The target is a gene transfer agent family protein from Hyphomicrobiales. Its site is a mostly helical surface with adjoining loops, and the binder is a nanobody.

Target sequence: MANRYRGEASLETPDGALTLRLSLDALARLETAFNVETLGALTETLVGGDLTAHQLQTVLLEALVAGGDVDRPKAEARLRQIGTPLTLRQAYVDLMRATFAP

Starting nanobody: QVQLQESGGGLVQAGGSLRLSCAASGSIDGIGIRGWYRQAPGKLRELVAAIEASGATSYADSVKGRFTISRDNAKNTVYLQMNSLKAEDTAVYYCNAIAIGPTRIERYWGQGTQVTVSS

Structure prediction before any mutation:
Amino acid sequence: MANRYRGEASLETPDGALTLRLSLDALARLETAFNVETLGALTETLVGGDLTAHQLQTVLLEALVAGGDVDRPKAEARLRQIGTPLTLRQAYVDLMRATFAP
Amino acid sequence: QVQLQESGGGLVQAGGSLRLSCAASGSIDGIGIRGWYRQAPGKLRELVAAIEASGATSYADSVKGRFTISRDNAKNTVYLQMNSLKAEDTAVYYCNAIAIGPTRIERYWGQGTQVTVSS
Repeated sequence: MANRYRGEASLETPDGALTLRLSLDALARLETAFNVETLGALTETLVGGDLTAHQLQTVLLEALVAGGDVDRPKAEARLRQIGTPLTLRQAYVDLMRATFAP
Repeated sequence: QVQLQESGGGLVQAGGSLRLSCAASGSIDGIGIRGWYRQAPGKLRELVAAIEASGATSYADSVKGRFTISRDNAKNTVYLQMNSLKAEDTAVYYCNAIAIGPTRIERYWGQGTQVTVSS
């Protein structure tokens, strides 16, 4: 299981659990992807309102890559395999809790 | 479950000061009280000031240098010190909190406190 004390969450896949983490690099990439200039504005986007499906997928992709178990092409493939909105949304909540409420 | 109580609003002359307080009635799992928003008649609600868990603060351009957000963790309270008030600061001010529970993220709003700045 991912270590919450290191800001990690887990994404369950048929092939096992993968680590999710919003490193400083991942946060910087998300600032660029969401066209925001501050961590405060990014935080508002991440937890202050509803994300589109595309935004949710973008956050999980960057978090998977930062988690270190898979490279970007494999992270993209894993997200396509998972398929269920409930699993992705639960992973997102877990990631937000690990990031903002360790 | 959690209620937010704003206080400190009122009528004040331009150039004056007010201090708003937002207290939570219980524990907020997650970020907690995040900041202050305001809504003037006929306008959309806008973020005025935010304070992050780290203590980092951010402000709308229209209030920078005049408003200061702060937190007292012992009292579970967030403050907005408003100085050099202008007529355009007239609005209902709301505090906001975010809970990140085991299965969902929830936003909480207070009922608001009116700030009226007379010229």

Numbering runs sequentially along each chain, not by an antibody scheme. At the start, binder I31, I98, I100 and I105 cover a hydrophobic patch formed by target V47, M96 and F100. Binder R34, Y37 and R107 engage target E44, while the CDR3 backbone hydrogen-bonds to target Q90 and R97. All structures and effects on binding are computed, not measured, and may be mistaken.

## Mutant 1: position 102

P to N at position 102, in CDR3, is expected to leave affinity about the same. The backbone keeps its hydrogen bond to target Q90 and loses the one to R97, apparently at little cost. The starting design remains the incumbent, the best design so far.

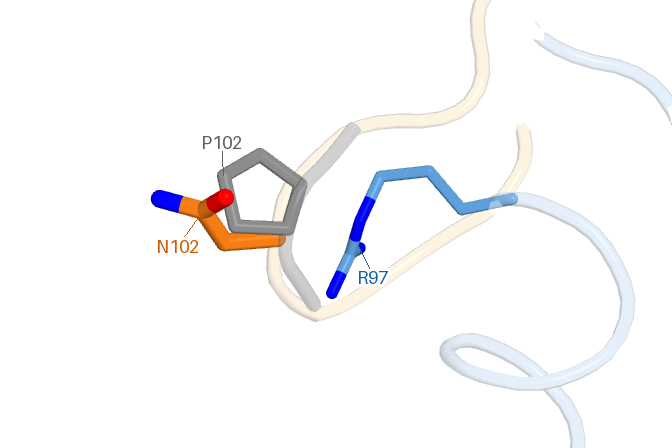
P to N at position 102 beside target R97, with the old side chain gray, the new one orange and target residues blue. Throughout, dashed lines are the polar contacts of just the one model drawn; only those that persist from model to model count as bonds in the text.

## Mutant 2: positions 52 and 58

E to Y at position 52 and S to T at position 58, both in CDR2, are predicted to stabilize the complex. Where E52 only grazes the target, Y52 lies against target L39, T43 and F100 and hydrogen-bonds to T43. Unlike S58, which has no lasting contact, T58 rests on target G40 and bonds to its backbone. Either may help by burying more surface, and both enter the incumbent.

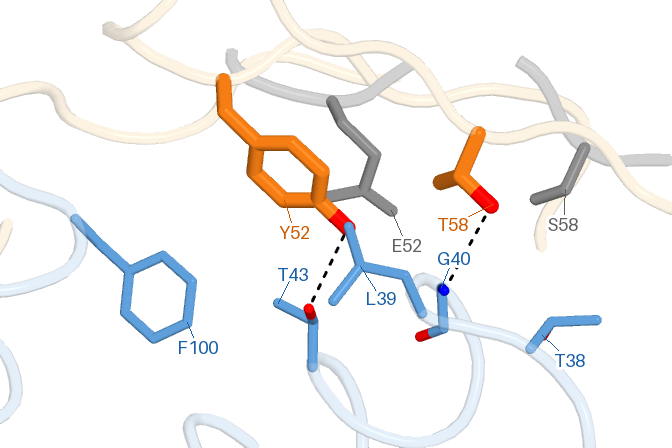
E to Y at position 52 and S to T at position 58, with target L39, G40, T43 and F100.

## Mutant 3: positions 52 and 58

The calculation disfavors Y to F at position 52 combined with T to V at position 58. Both side chains lose their hydroxyls, and the hydrogen bonds to target T43 and G40 disappear, as does packing against L39. At least one hydroxyl probably matters.

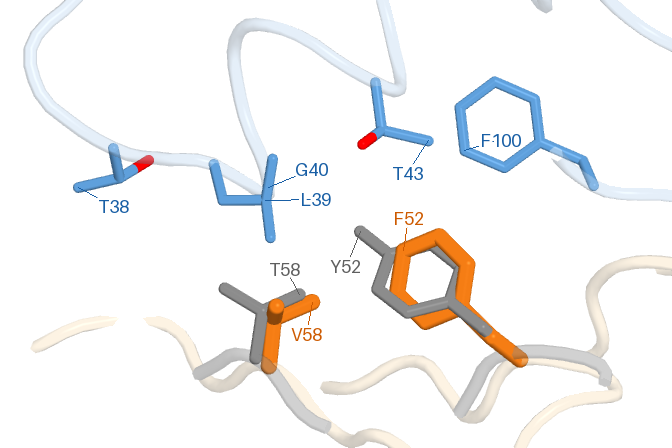
Y to F at position 52 and T to V at position 58, with target L39, G40, T43 and F100.

## Mutant 4: positions 53 and 101

A to R at position 53 with G to D at position 101 is expected to reduce affinity. The long CDR2 arginine meets target A101 instead of target P102, and the CDR3 aspartate stays marginal. Binder P102 gains packing against target R97, but binder T58 loses its hydrogen bond. Neither mutation can be blamed alone.

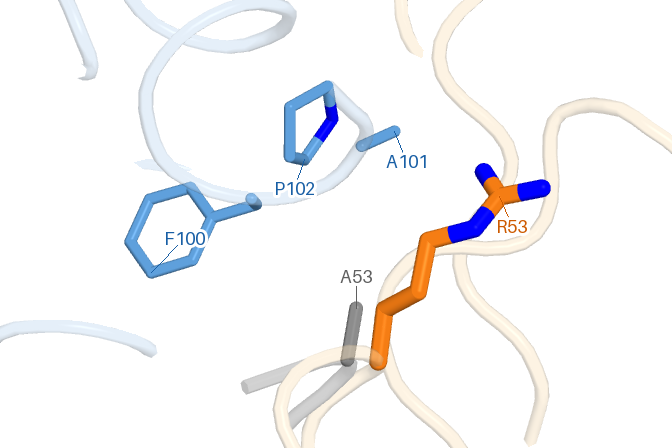
A to R at position 53, with target F100, A101 and P102.

## Mutant 5: position 100

I to Y at position 100 is predicted to destabilize the complex greatly. The CDR3 isoleucine nestles against target M96, R97 and F100, whereas the mutant cannot be placed reliably. The ring may be too large for this space.

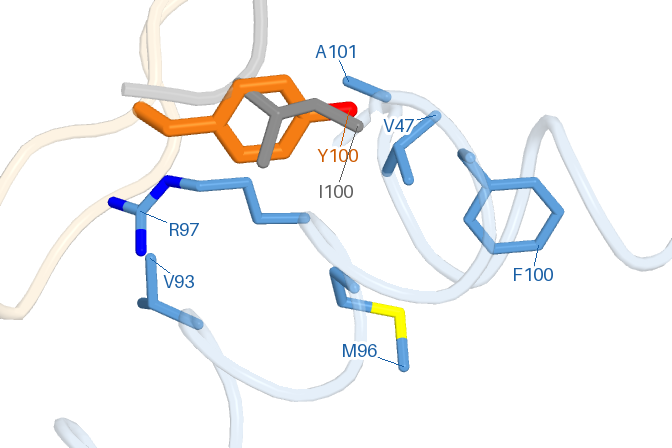
I to Y at position 100, with target M96, R97 and F100.

## Mutant 6: positions 52 and 101

Y to V at position 52 plus G to K at position 101 is strongly disfavored by the calculation. No dependable binding geometry emerges. Valine may fail to span target L39, T43 and F100, or lysine may repel target R97, but both ideas are conjecture.

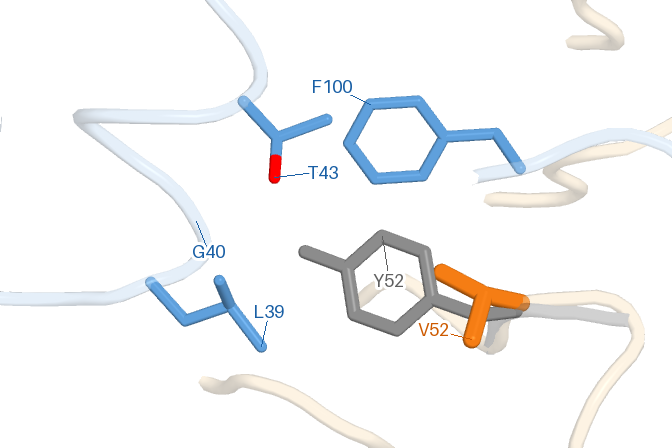
Y to V at position 52, laid onto the incumbent's pose, with target L39, G40, T43 and F100.

## Mutant 7: positions 103 and 107

Together, T to E at position 103 and R to F at position 107 are expected to reduce affinity sharply. Binder position 103 only skims target Q90 and V93 either way. Farther along CDR3, F107 trades a salt bridge with target E44 for packing against V47 and G48. The lost charge pair is the likelier cause, though it is not tested alone.

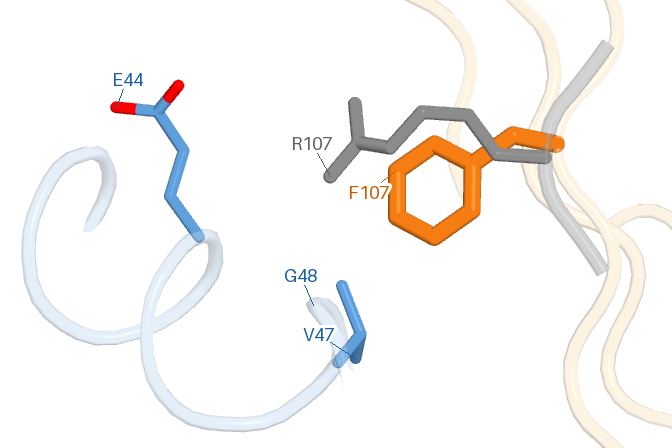
R to F at position 107, with target E44, V47 and G48.

## Mutant 8: position 52

The calculation heavily disfavors Y to H at position 52. Tyrosine's contacts with target L39, T43 and F100 give way to an uncertain placement of the binder. A smaller, more polar ring seems a poor substitute.

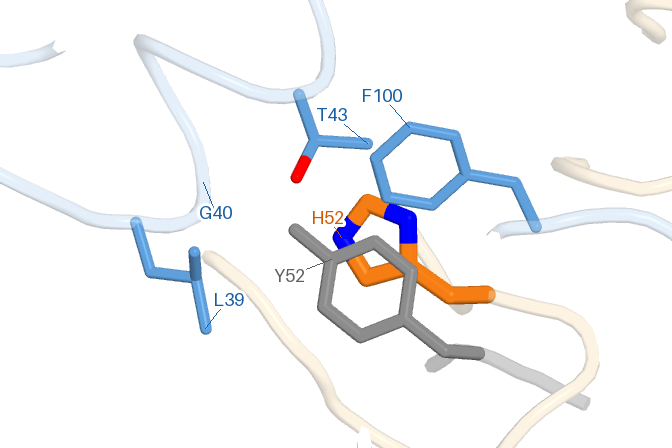
Y to H at position 52, with target L39, G40, T43 and F100.

## Mutant 9: positions 102 and 104

Predicted affinity hardly moves with P to E at position 102 and R to T at position 104. The E102 backbone bonds to target R97 as well as Q90, binder T58 loses its bond to target G40, and binder position 104 still just brushes target V93. Mutant 2 remains the incumbent.

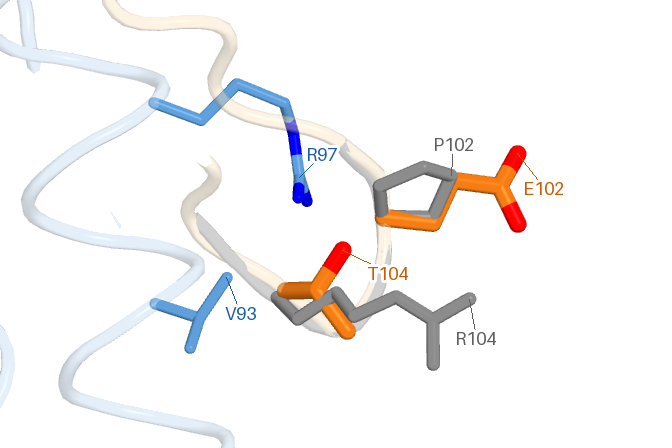
P to E at position 102 and R to T at position 104, with target V93 and R97.

## Mutant 10: position 32

G to A at position 32, in CDR1, is expected to enhance affinity. The added methyl turns a glancing approach into packing against target F100 and A101, plausibly filling a small gap. Binder I105 also reaches target Y92, and binder R107 engages target G48. Binder I33 and Y52 lose contact with target F100 and L39, respectively, and binder T58 loses its hydrogen bond. A32 joins the incumbent.

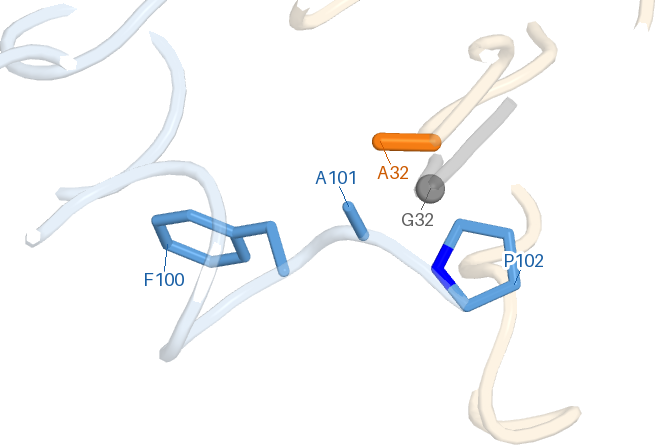
G to A at position 32, with target F100, A101 and P102.

## Mutant 11: position 105

A large destabilization is predicted for I to Y at position 105. This CDR3 residue keeps target V47 and Y92 but loses M96, and binder R107 lets go of target G48. Gains at target L39 and G40 do not compensate. The bulky ring may shift the loop.

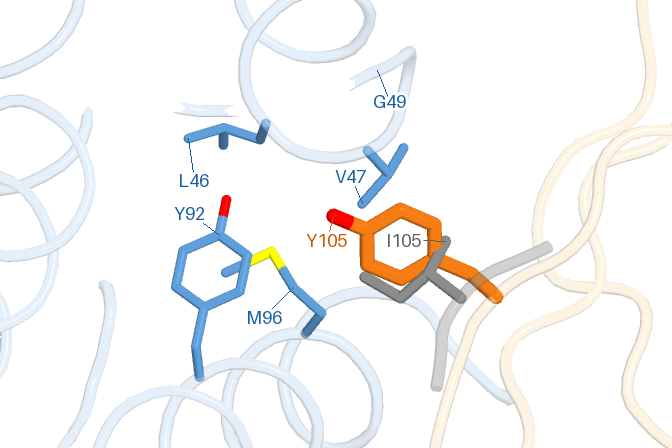
I to Y at position 105, with target V47, Y92 and M96.

## Mutant 12: position 34

The calculation is indifferent to R to M at position 34. Although this CDR1 arginine pairs with target E44 in the starting design, it has no persistent contact in the incumbent, and methionine makes none either. The mutation is not kept.

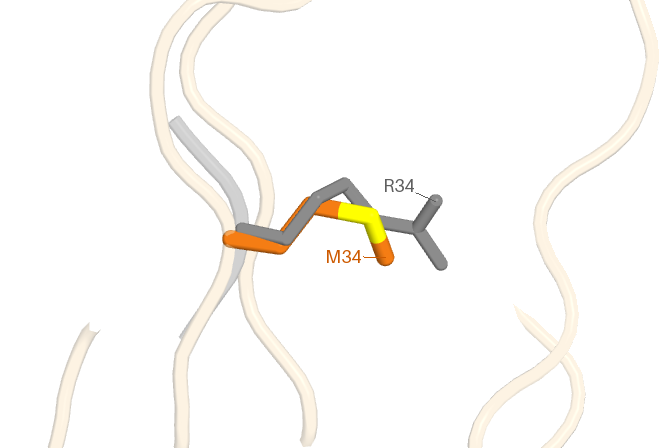
R to M at position 34, with no target residue near enough to draw.

## Mutant 13: position 52

Y to N at position 52 is predicted to destabilize the complex. Asparagine touches and hydrogen-bonds to target T43 but misses target F100, which also loses binder A32 and I100. New packing elsewhere against target T43 and V47 apparently cannot replace that coverage.

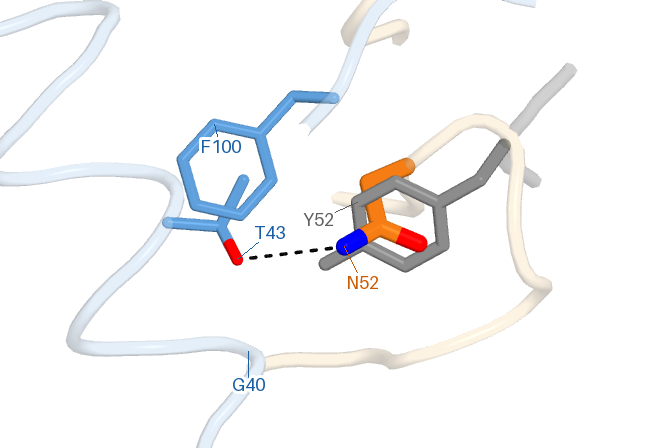
Y to N at position 52, with target G40, T43 and F100.

## Mutant 14: position 52

Y to E at position 52, a reversion, is expected to reduce affinity. Glutamate also bonds to target T43, but neither it nor binder I100 lies against target F100. With binder T58 unchanged, this isolates a predicted benefit of tyrosine, probably from its ring packing.

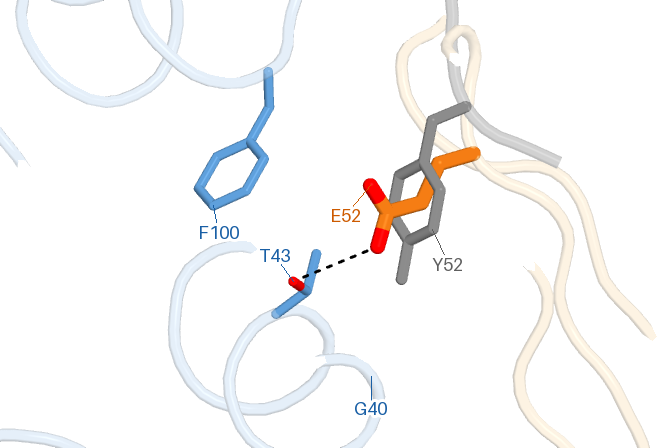
Y to E at position 52, with target G40, T43 and F100.

## Mutant 15: position 29

D to E at position 29 leaves predicted stability essentially unchanged. Both acids sit at the edge of the interface in CDR1, scarcely reaching target P102, so the extra length finds no partner. The incumbent stands.

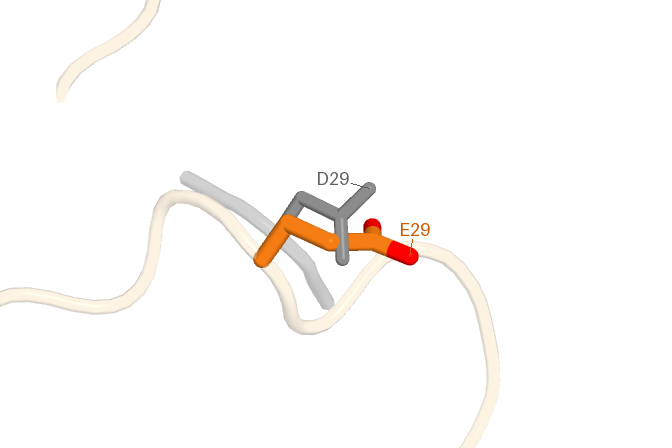
D to E at position 29, with no target residue near enough to draw.

## Mutant 16: positions 100 and 103

I to L at position 100 with T to S at position 103 is disfavored by the calculation. Leucine keeps target M96, R97 and F100, adding contact with A101 and a backbone hydrogen bond to R97, while binder position 103 stays peripheral. These contacts do not explain the result.

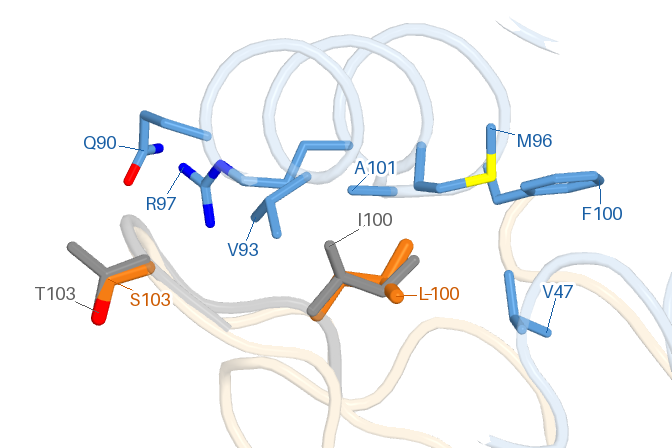
I to L at position 100 and T to S at position 103, with target Q90, V93, M96, R97 and F100.

## Mutant 17: position 101

Little change in affinity is expected from G to W at position 101. Glycine's backbone hydrogen bond to target R97 goes, and tryptophan only grazes V93 and R97, suggesting that its ring faces solvent. Mutant 10 remains the incumbent.

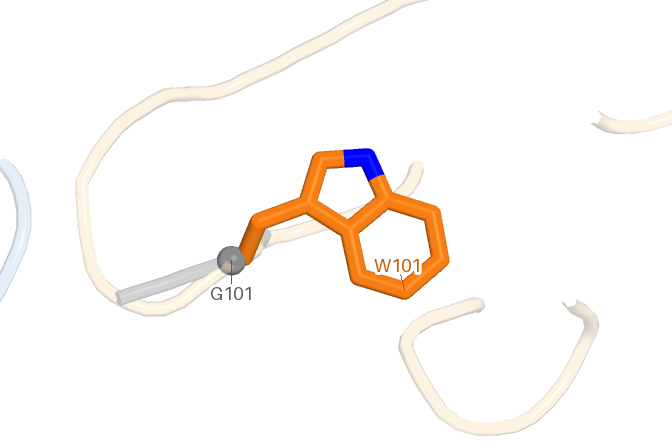
G to W at position 101, with no target residue near enough to draw.

## Mutant 18: position 30

G to D at position 30 is predicted to stabilize the complex. The CDR1 glycine has no regular partner, but aspartate forms a salt bridge with target R97. That arginine also gains a backbone hydrogen bond from binder I100 and packing from binder P102, although binder I105 leaves target Y92. The charge pair may hold R97 against CDR3. D30 is carried forward.

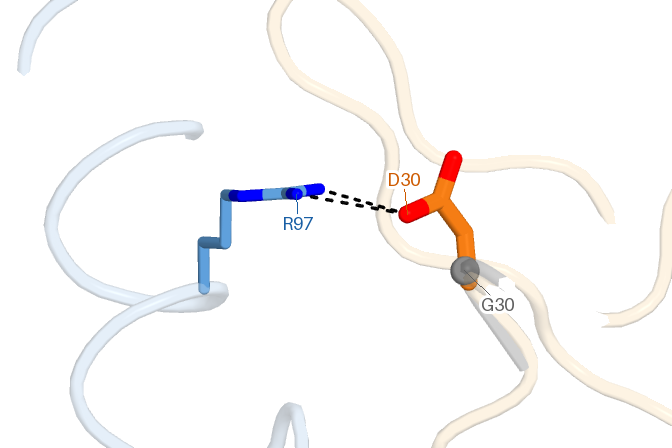
G to D at position 30, with target R97.

## What the predictions favor

Mutant 18 is the best design overall, carrying D30, A32, Y52 and T58, and the calculation favors it far above the start.

Final nanobody: QVQLQESGGGLVQAGGSLRLSCAASGSIDDIAIRGWYRQAPGKLRELVAAIYASGATTYADSVKGRFTISRDNAKNTVYLQMNSLKAEDTAVYYCNAIAIGPTRIERYWGQGTQVTVSS

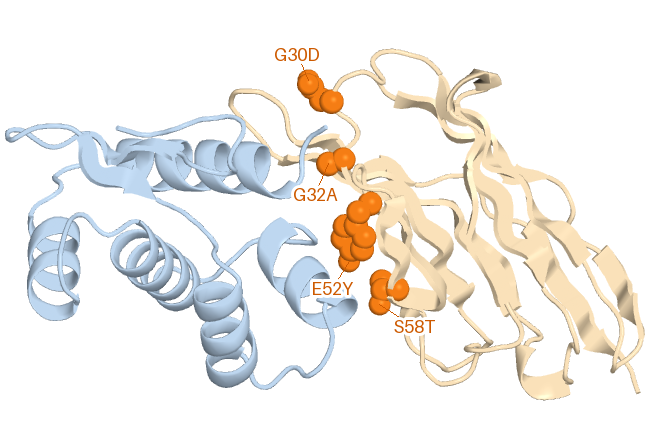
The final complex, with the target pale blue, the binder pale orange and side chains that differ from the start as orange spheres.

The predictions favor closely fitted hydrophobic cover over target V47, M96 and F100. Isoleucines at binder positions 33, 98, 100 and 105 supply it, helped by a small alanine at 32. At binder position 52, tyrosine spans target L39, T43 and F100, and every mutant replacing it fares worse. Nearby, threonine at 58 rests on target G40, though its separate contribution is untested.

Around this core, the calculation prefers complementary polar groups: binder D30 opposite target R97, and binder R107 and Y37 opposite target E44. Binder positions 29, 34, 101, 102 and 104 tolerate some substitutions without predicted gain. The changes to avoid are tyrosine at binder position 100 or 105, smaller residues at 52 and, probably, loss of the positive charge at 107.